The surface this nanobody covers is mostly helical, with an exposed phenylalanine among smaller hydrophobic and polar side chains and an acidic loop alongside. It belongs to a fungal HPt domain-containing protein, and the sequence shown may be just one domain of it.

Target: MTTFDQLLDMDDEDDHGFSFSIVSNYFEQAEATFKEMDTALNKGDLSELSRLGHFLKGSSAAIGLSKVKKTCERIQNIGNRQDGEERLTEAEALKRIESLLEQVKEEYAEAEAHLKSIYEEAR

Starting nanobody: QVQLVESGGGLVQAGGSLTLSCVASGRTFIIYVMGWFRQAPGKEREFVAAIIWISGTTNYADSVKGRFTISRDDAKNTVYLQMNSLKPEETAVYYCAAHALDFNLDGSGPEVYWGQGTQVTVSS

Predicted starting complex, target first:
Amino acid sequence: MTTFDQLLDMDDEDDHGFSFSIVSNYFEQAEATFKEMDTALNKGDLSELSRLGHFLKGSSAAIGLSKVKKTCERIQNIGNRQDGEERLTEAEALKRIESLLEQVKEEYAEAEAHLKSIYEEAR
Amino acid sequence: QVQLVESGGGLVQAGGSLTLSCVASGRTFIIYVMGWFRQAPGKEREFVAAIIWISGTTNYADSVKGRFTISRDDAKNTVYLQMNSLKPEETAVYYCAAHALDFNLDGSGPEVYWGQGTQVTVSS
Repeated sequence: MTTFDQLLDMDDEDDHGFSFSIVSNYFEQAEATFKEMDTALNKGDLSELSRLGHFLKGSSAAIGLSKVKKTCERIQNIGNRQDGEERLTEAEALKRIESLLEQVKEEYAEAEAHLKSIYEEAR
Repeated sequence: QVQLVESGGGLVQAGGSLTLSCVASGRTFIIYVMGWFRQAPGKEREFVAAIIWISGTTNYADSVKGRFTISRDDAKNTVYLQMNSLKPEETAVYYCAAHALDFNLDGSGPEVYWGQGTQVTVSS
């Protein structure tokens, strides 16, 4: 049973209105966070990128989106100029985050489509 | 940790109205969603209503649409449930729930918190 299935089980079997509200709020937060990441990237603000990565990592974990969570964790760490044991320059970190931001938006789009299809089927 | 306290329950005649309140409290936290569930004796807990905190978007169980209204007061961290045209079968303990992030806990993200419940009894 996935983390997401555990959210569904929290609700009434016939009406998933609370978990749907949680997921709907996550979609709004994630899309706003991606816009903030775009702004931070354009400003070269690694510290802000790290904070935003950390925030979305936690939110994504809470609803079981493991791909999005893992990519956000890399963004968080690279925003602190660390990638594994490698210490990065500012320019290297920004370039890697640019690539990871594209990746996480694609992962998010897949997850969003999947989650929306689940709630349409359950309705 | 975030704590939820319900109030406003009581005895009301069928067709009557009642307003429930739930206050979220704690040191530093963010509310994402608040809502209400209810549990009648011998039955499973069921969803009643929810509100997404920042947007104000609401969701209702089909059985209460048009009779119940969920709202919030952002400044007081309080959610309300206005219940009109109450039916005897709506006798239950009503529970407040919140999906919230508590910055003071060593956790990985937002969690769901529950209140202790408030009794609503609808007499015929």

All structures and outcomes here are computed predictions, not laboratory measurements. Residues are numbered sequentially along each chain, not by an antibody scheme.

At the start, binder residues Val33, Phe37, Phe47, Ala50, Ala97 and Val112 gather around target Phe18. Nearby, binder Ile52 rests on target Ser21 and Asn25, and binder His99 lies against target Ile22. Each candidate is built from the best design so far, called the reference, and compared with it.

## Candidate 1: L101I+F103Y+E111N

With L101I+F103Y+E111N, all in CDR3, predicted affinity increases. None of the original residues has a lasting contact with the target. Now Ile101 rests on target Gly58 and Asn111 grazes target Ala62, while Tyr103 has no consistent partner. In the framework, Arg45 gains a hydrogen bond to the backbone of target Met10, and the Phe47 backbone gains one to target Asp12.

Removing a negative charge may suit this acidic target, but the edits arrive together and none can claim the credit. This candidate becomes the reference.

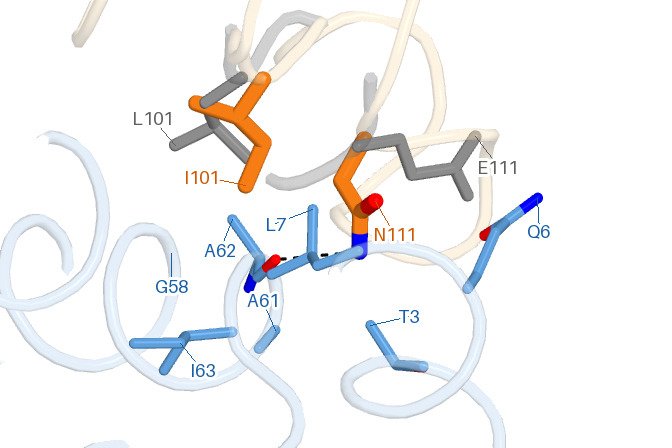
E111N and L101I near target Gly58 and Ala62, with the old binder laid onto the new pose, old side chains in gray, new ones in orange and target residues in blue. Here and below, any dashes link polar atoms that lie close in one sampled model; the text counts only contacts that most of the models share.

## Candidate 2: G35E

G35E, in CDR1, makes the modelled interaction much weaker. Gly35 sits just within reach of target Phe18, and with glutamate there the binder has no reliable placement. A charged side chain probably finds neither room nor a partner beside that aromatic ring.

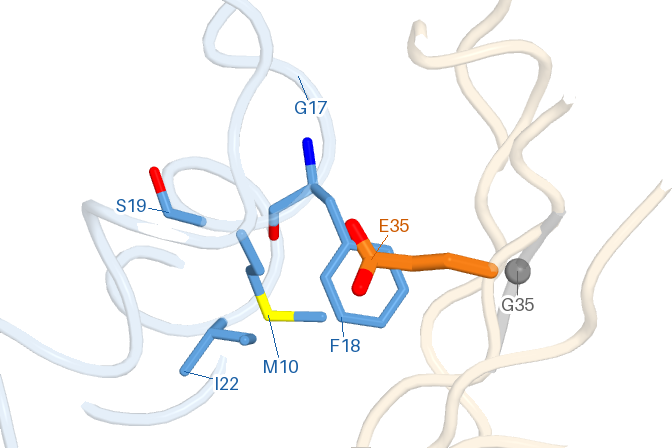
G35E laid onto the earlier design's pose, near target Met10, Phe18 and Ile22.

## Candidate 3: A98F

The predicted effect of A98F, in CDR3, is negative. Alanine only brushes target Phe18, and the much larger phenylalanine does no more. Binder Ile52 picks up a contact with target Ser24, so the contacts do not explain the decline. Ala98 stays.

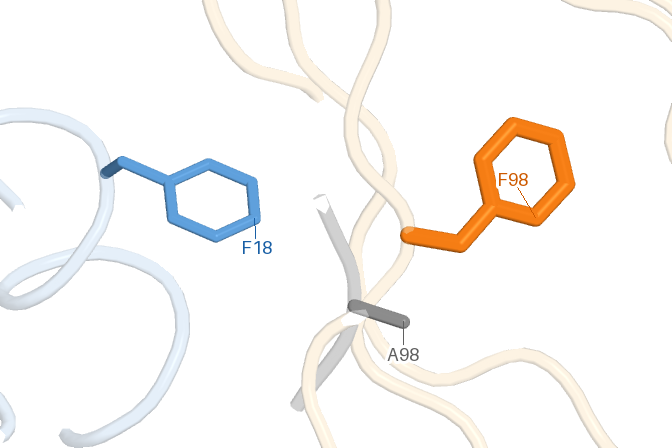
A98F beside target Phe18.

## Candidate 4: V33Y+A50Q+I52H

Predicted affinity decreases sharply with V33Y+A50Q+I52H. In the reference, Val33 of CDR1 fits against target Phe18, Ser21 and Ile22. In CDR2, Ala50 meets target Phe18 and Ile52 meets target Ser21 and Asn25.

The variant cannot be placed with confidence. Larger, more polar side chains may crowd this close-fitting patch, though the damage cannot be assigned to any one edit.

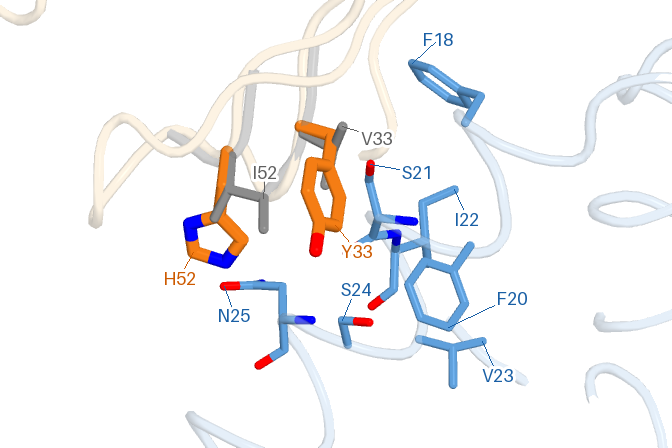
V33Y and I52H laid onto the earlier design's pose, near target Phe18, Ser21, Ile22 and Asn25.

## Candidate 5: Y32H+A50Y+I52Q

Y32H+A50Y+I52Q has a strongly negative predicted effect. Before the edits, Tyr32 of CDR1 lies against target Gln29 and Ser59, while binder Ala50 and Ile52 cover target Phe18, Ser21 and Asn25. Afterward, no dependable binding arrangement emerges.

Like the previous candidate, this one enlarges Ala50. That hints at limited space beside target Phe18, although neither candidate tests the position alone.

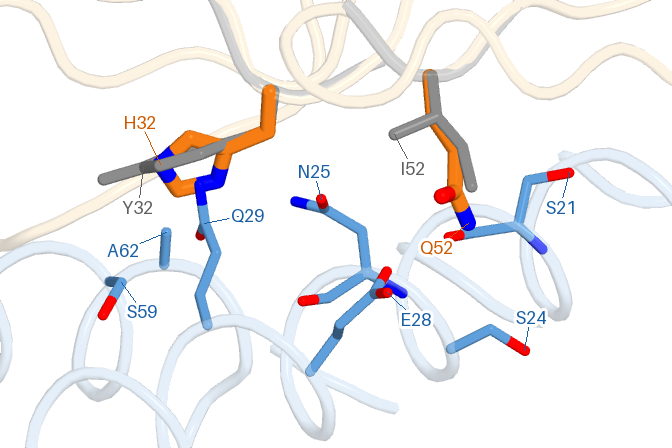
Y32H and I52Q laid onto the earlier design's pose, near target Ser21, Asn25, Gln29 and Ser59.

## Candidate 6: Y103W+G107N+V112P

The CDR3 edits Y103W+G107N+V112P leave the modelled interaction far weaker. In the reference, Tyr103 has no settled contact, Gly107 skims target Ala61 and Val112 leans on target Met10. The variant's position on the target is uncertain. Replacing a glycine and adding a proline both restrict the backbone, so the loop may no longer reach the shape it needs.

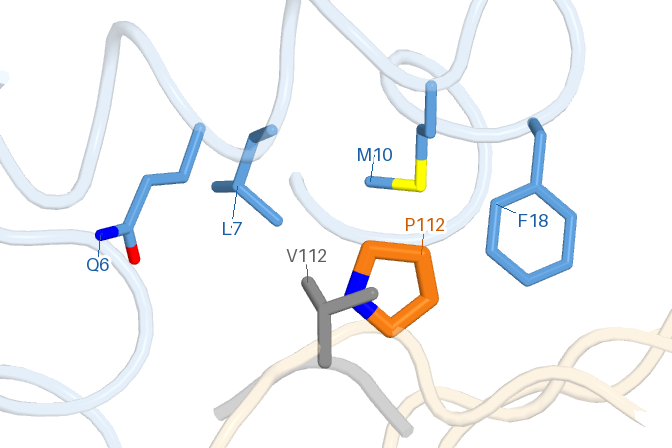
V112P with target Leu7, Met10 and Phe18.

## Candidate 7: I30T+M34E+Y103T

With I30T+M34E+Y103T, predicted affinity decreases. Positions 30 in CDR1 and 103 in CDR3 hold no persistent contact before or after, and position 34 only grazes target Phe18 in either form. The contacts offer no explanation. This methionine usually points into a nanobody's core, so a charge there might unsettle the fold.

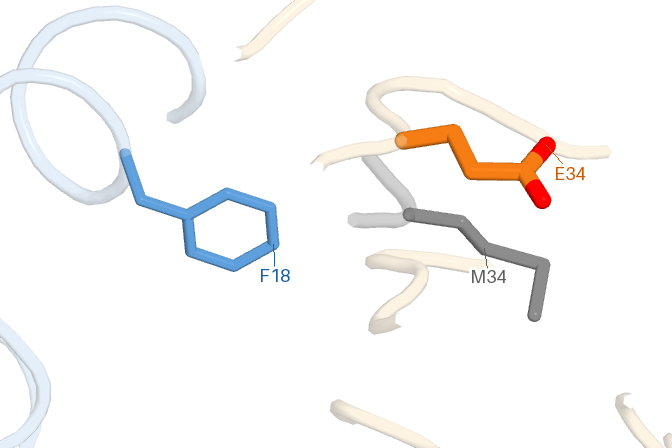
M34E beside target Phe18.

## Candidate 8: A97F

A97F, at the base of CDR3, weakens the modelled interaction. Phenylalanine contacts target Phe18 just as alanine does, but binder Val33 loses its hold on that ring and binder Phe47 leaves target Asp15.

Binder Pro110 gains a contact with target Thr3, and binder Glu44 moves away from the like charge of target Glu13, yet these changes do not compensate. The added bulk seems to displace neighbors that already fit well.

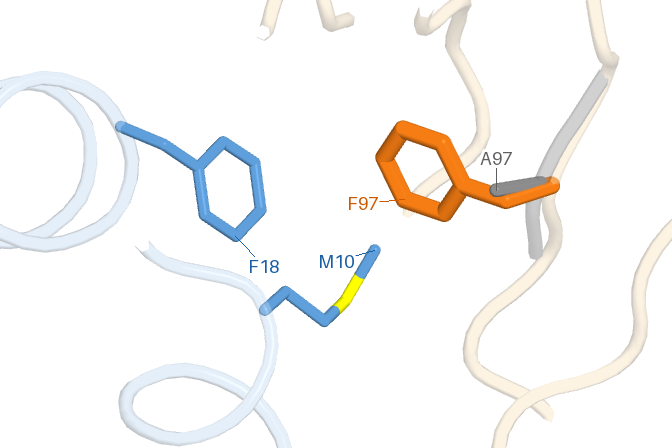
A97F near target Met10 and Phe18, with the old binder laid onto the new pose.

## Candidate 9: Y32F+Y103F+G107E

For Y32F+Y103F+G107E, the predicted effect is negative. Without its hydroxyl, binder residue 32 keeps target Gln29 but trades Ser59 for Phe55. Binder residue 103 remains unengaged, and Glu107 gives up glycine's light touch on target Ala61. The hydrogen bond from the binder's Phe47 backbone to target Asp12 also disappears. That loss may contribute, but the edits cannot be separated.

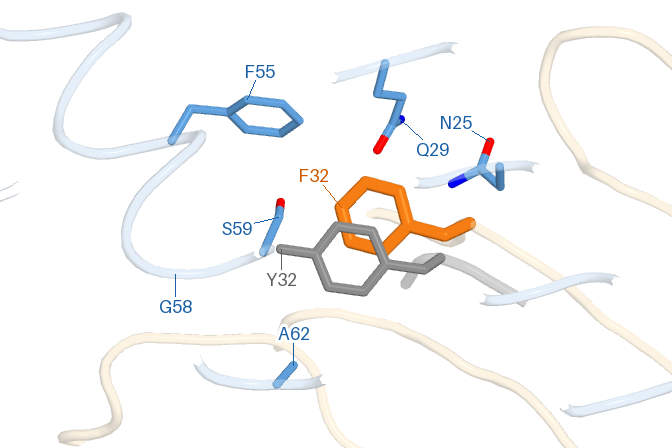
Y32F with target Gln29, Phe55 and Ser59.

## Candidate 10: Y32P

The modelled interaction gets stronger with Y32P in CDR1. Locally, contact shrinks: tyrosine lies against target Gln29 and Ser59, whereas proline merely brushes target Asn25.

The gain appears in CDR3, where Tyr103 now settles on target Phe55 and Gly58 and uses its backbone to hydrogen bond with target His54. Removing the ring at position 32 plausibly clears room for Tyr103, which phenylalanine would not do, and proline may also reshape CDR1. A residue can make contacts of its own and still obstruct a better arrangement. Pro32 is carried into the new reference.

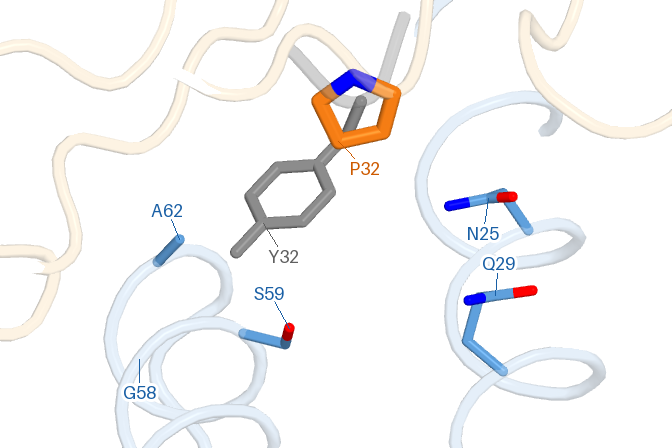
Y32P with target Asn25, Gln29 and Ser59.

## Candidate 11: N111Y

N111Y, in CDR3, leaves predicted affinity about the same. In the current reference, Asn111 touches target Ala62 and hydrogen bonds to its backbone. Tyrosine gives up that bond and spreads over target Thr3, Ala61 and Ala62, while binder Val112 loses target Phe18. The gains and losses appear to cancel, and the reference keeps Asn111.

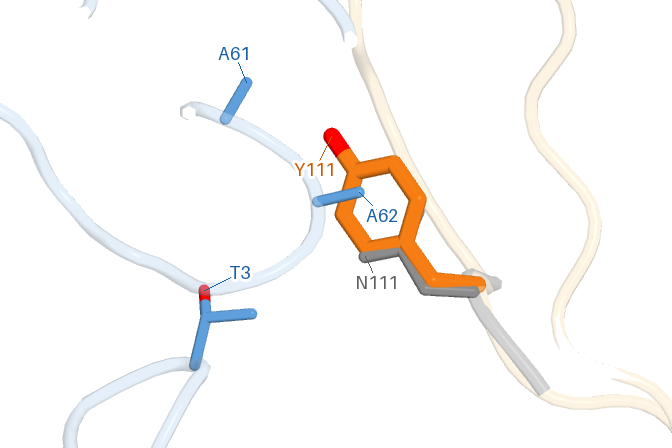
N111Y with target Thr3, Ala61 and Ala62.

## Candidate 12: Y103W

Y103W on its own decreases predicted affinity. Binder Tyr103 lies on target Phe55 and Gly58 and hydrogen bonds to target Ser59. Tryptophan loses all of this, keeping only the backbone bond to target His54, and binder Ile101 slips off target Ala62. The spot seems to suit tyrosine's size and hydroxyl better than a broader ring.

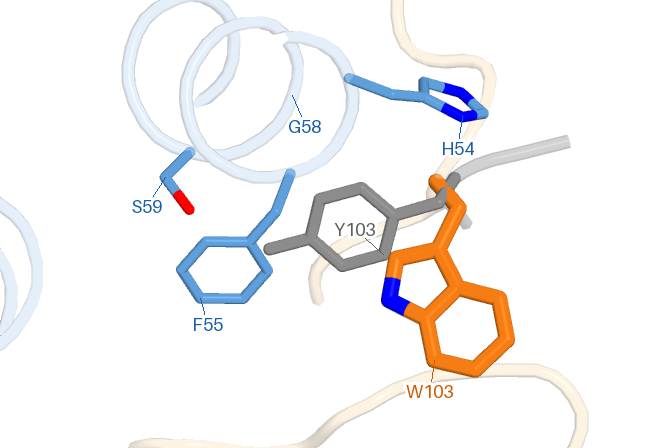
Y103W with target His54, Phe55, Gly58 and Ser59.

## Candidate 13: A97E

The predicted effect of A97E is large and negative. Binder Ala97 sits against target Phe18, but with glutamate the nanobody adopts a different pose, in which the new side chain only skims target Gln6 and Met10. Burying a charge against the ring is probably too costly. Together with A97F, this suggests that position 97 should be both small and nonpolar.

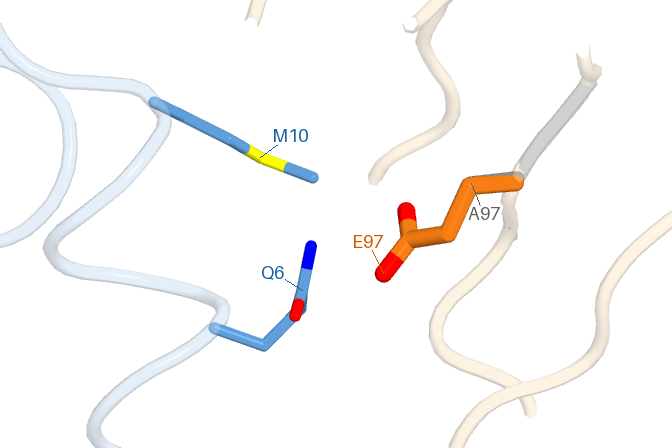
A97E near target Gln6 and Met10, with the old binder laid onto the new pose.

## Candidate 14: S55E+N111R+V112I

S55E+N111R+V112I gives a weaker modelled interaction. In CDR2, Ser55 has no regular partner, while Glu55 presses against target Glu28 and brings like charges together. In CDR3, Arg111 loses asparagine's hydrogen bond and contact with target Ala62. Ile112 keeps target Met10 but exchanges Phe18 for Leu7. Each change could carry a cost, and their shares are unknown.

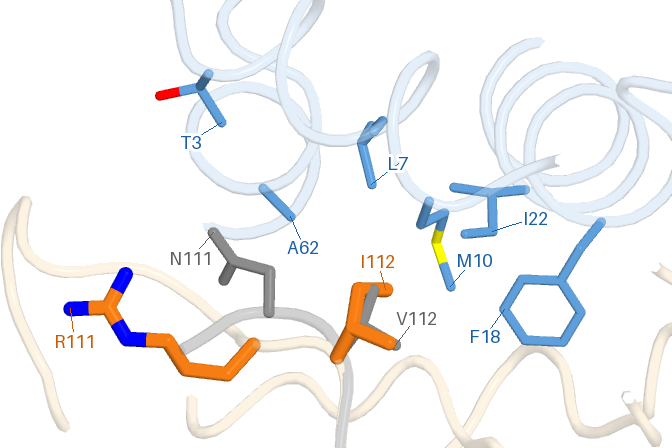
V112I and N111R with target Leu7, Met10, Phe18 and Ala62.

## Candidate 15: V33Y+M34K+I52L

With V33Y+M34K+I52L, predicted affinity decreases steeply. The reference has Val33 against target Phe18, Ser21 and Ile22, Met34 at the fringe of target Phe18, and Ile52 on target Ser21 and Asn25. No convincing complex forms in the prediction for the variant.

Both candidates containing V33Y fare very poorly, which fits a tight space at position 33. The evidence is indirect, since a lysine at the normally buried position 34 could also be responsible here.

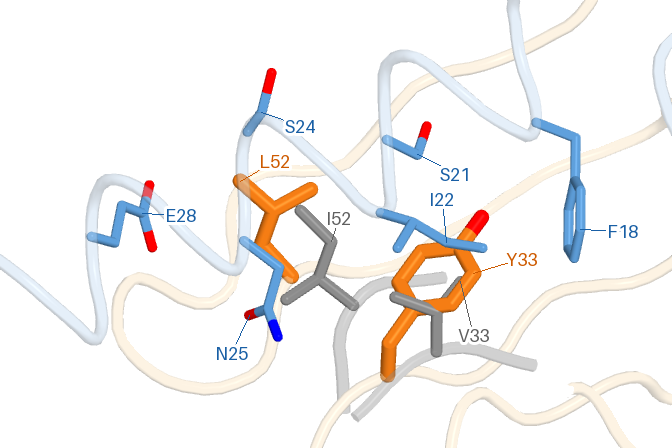
V33Y and I52L with target Phe18, Ser21, Ile22 and Asn25.

## Candidate 16: I52R

I52R, in CDR2, has a positive predicted effect. Isoleucine covers target Ser21 and Asn25. Arginine reaches farther along the helix, lying across target Ser24 and Asn25 and forming a salt bridge with Glu28. Binder Asn59 also gains a hydrogen bond to the backbone of target Gly17.

Binder Phe47 loses target Asp15 and binder Ala50 loses target Phe18, but the new polar contacts apparently outweigh this. Arginine suits the site because its long stem can rest on the helix while its charged tip meets the acid. This candidate is the new reference.

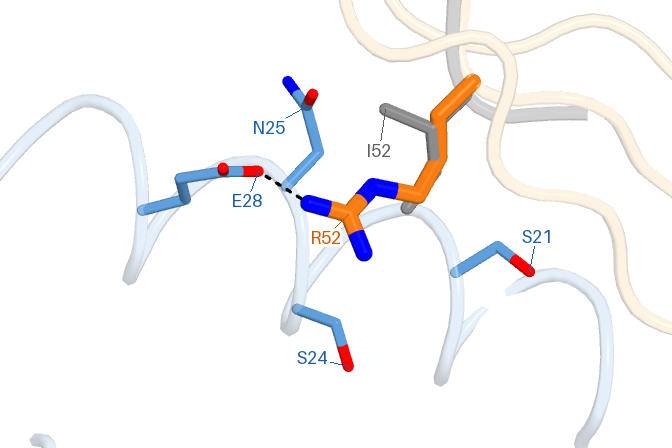
I52R with target Ser21, Ser24, Asn25 and Glu28.

## Candidate 17: R52S

The modelled interaction gets weaker with R52S. Serine touches target Asn25 and hydrogen bonds to it, but the contact with target Ser24 and the salt bridge to Glu28 are gone. Binder Val33 gains target Asn25 and binder Ala50 regains target Phe18, while framework Phe37 and Phe47 lose their packing against target Asp11 and Asp12, respectively. Arginine outperforms both isoleucine and serine, which supports the idea that its reach and charge matter.

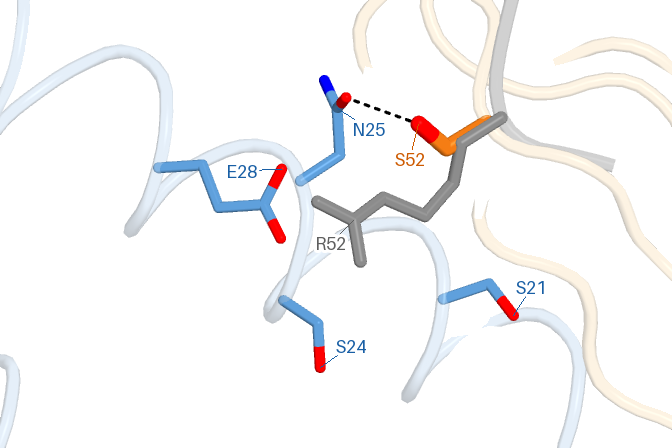
R52S with target Ser24, Asn25 and Glu28.

## The final design and what the target favors

The best design overall is candidate 16, which carries Y32P+I52R+L101I+F103Y+E111N. Its predicted affinity is far higher than that of the starting nanobody, and its interface is modelled with confidence.

Final nanobody: QVQLVESGGGLVQAGGSLTLSCVASGRTFIIPVMGWFRQAPGKEREFVAAIRWISGTTNYADSVKGRFTISRDDAKNTVYLQMNSLKPEETAVYYCAAHAIDYNLDGSGPNVYWGQGTQVTVSS

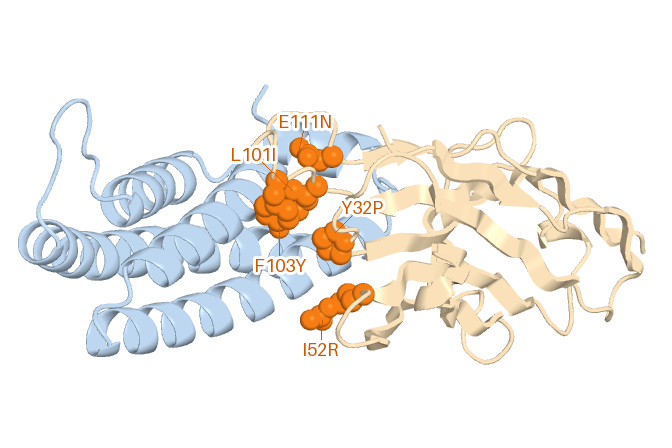
The whole final complex, with the target in pale blue, the binder in pale orange and side chains that differ from the start as orange spheres.

The predictions favor a snug hydrophobic cradle for target Phe18, built from binder Val33, Phe37, Phe47, Ala97 and Val112, with Val112 and Trp114 covering target Met10. The framework also supplies hydrogen bonds, from Arg45 to the backbone of target Met10 and from the Phe47 backbone to target Asp12.

Around this center, they favor a long, positive side chain at binder position 52 to reach target Glu28. They also favor tyrosine at 103 against target His54, Phe55, Gly58 and Ser59, with a compact proline at 32 apparently leaving it room. Binder Asp106 adds a salt bridge to target Lys57, although no edit tests it. Binder Ile101 and Asn111 cover target Ala62, and tyrosine does about as well at 111.

The predictions disfavor bulk or charge close to target Phe18, most clearly glutamate at binder position 35 or 97 and phenylalanine at 97 or 98. Tryptophan at 103 is also best avoided. With less certainty, because the evidence comes from combined edits, they argue against enlarging binder positions 33 and 50, charging position 34, or placing an acid opposite target Glu28.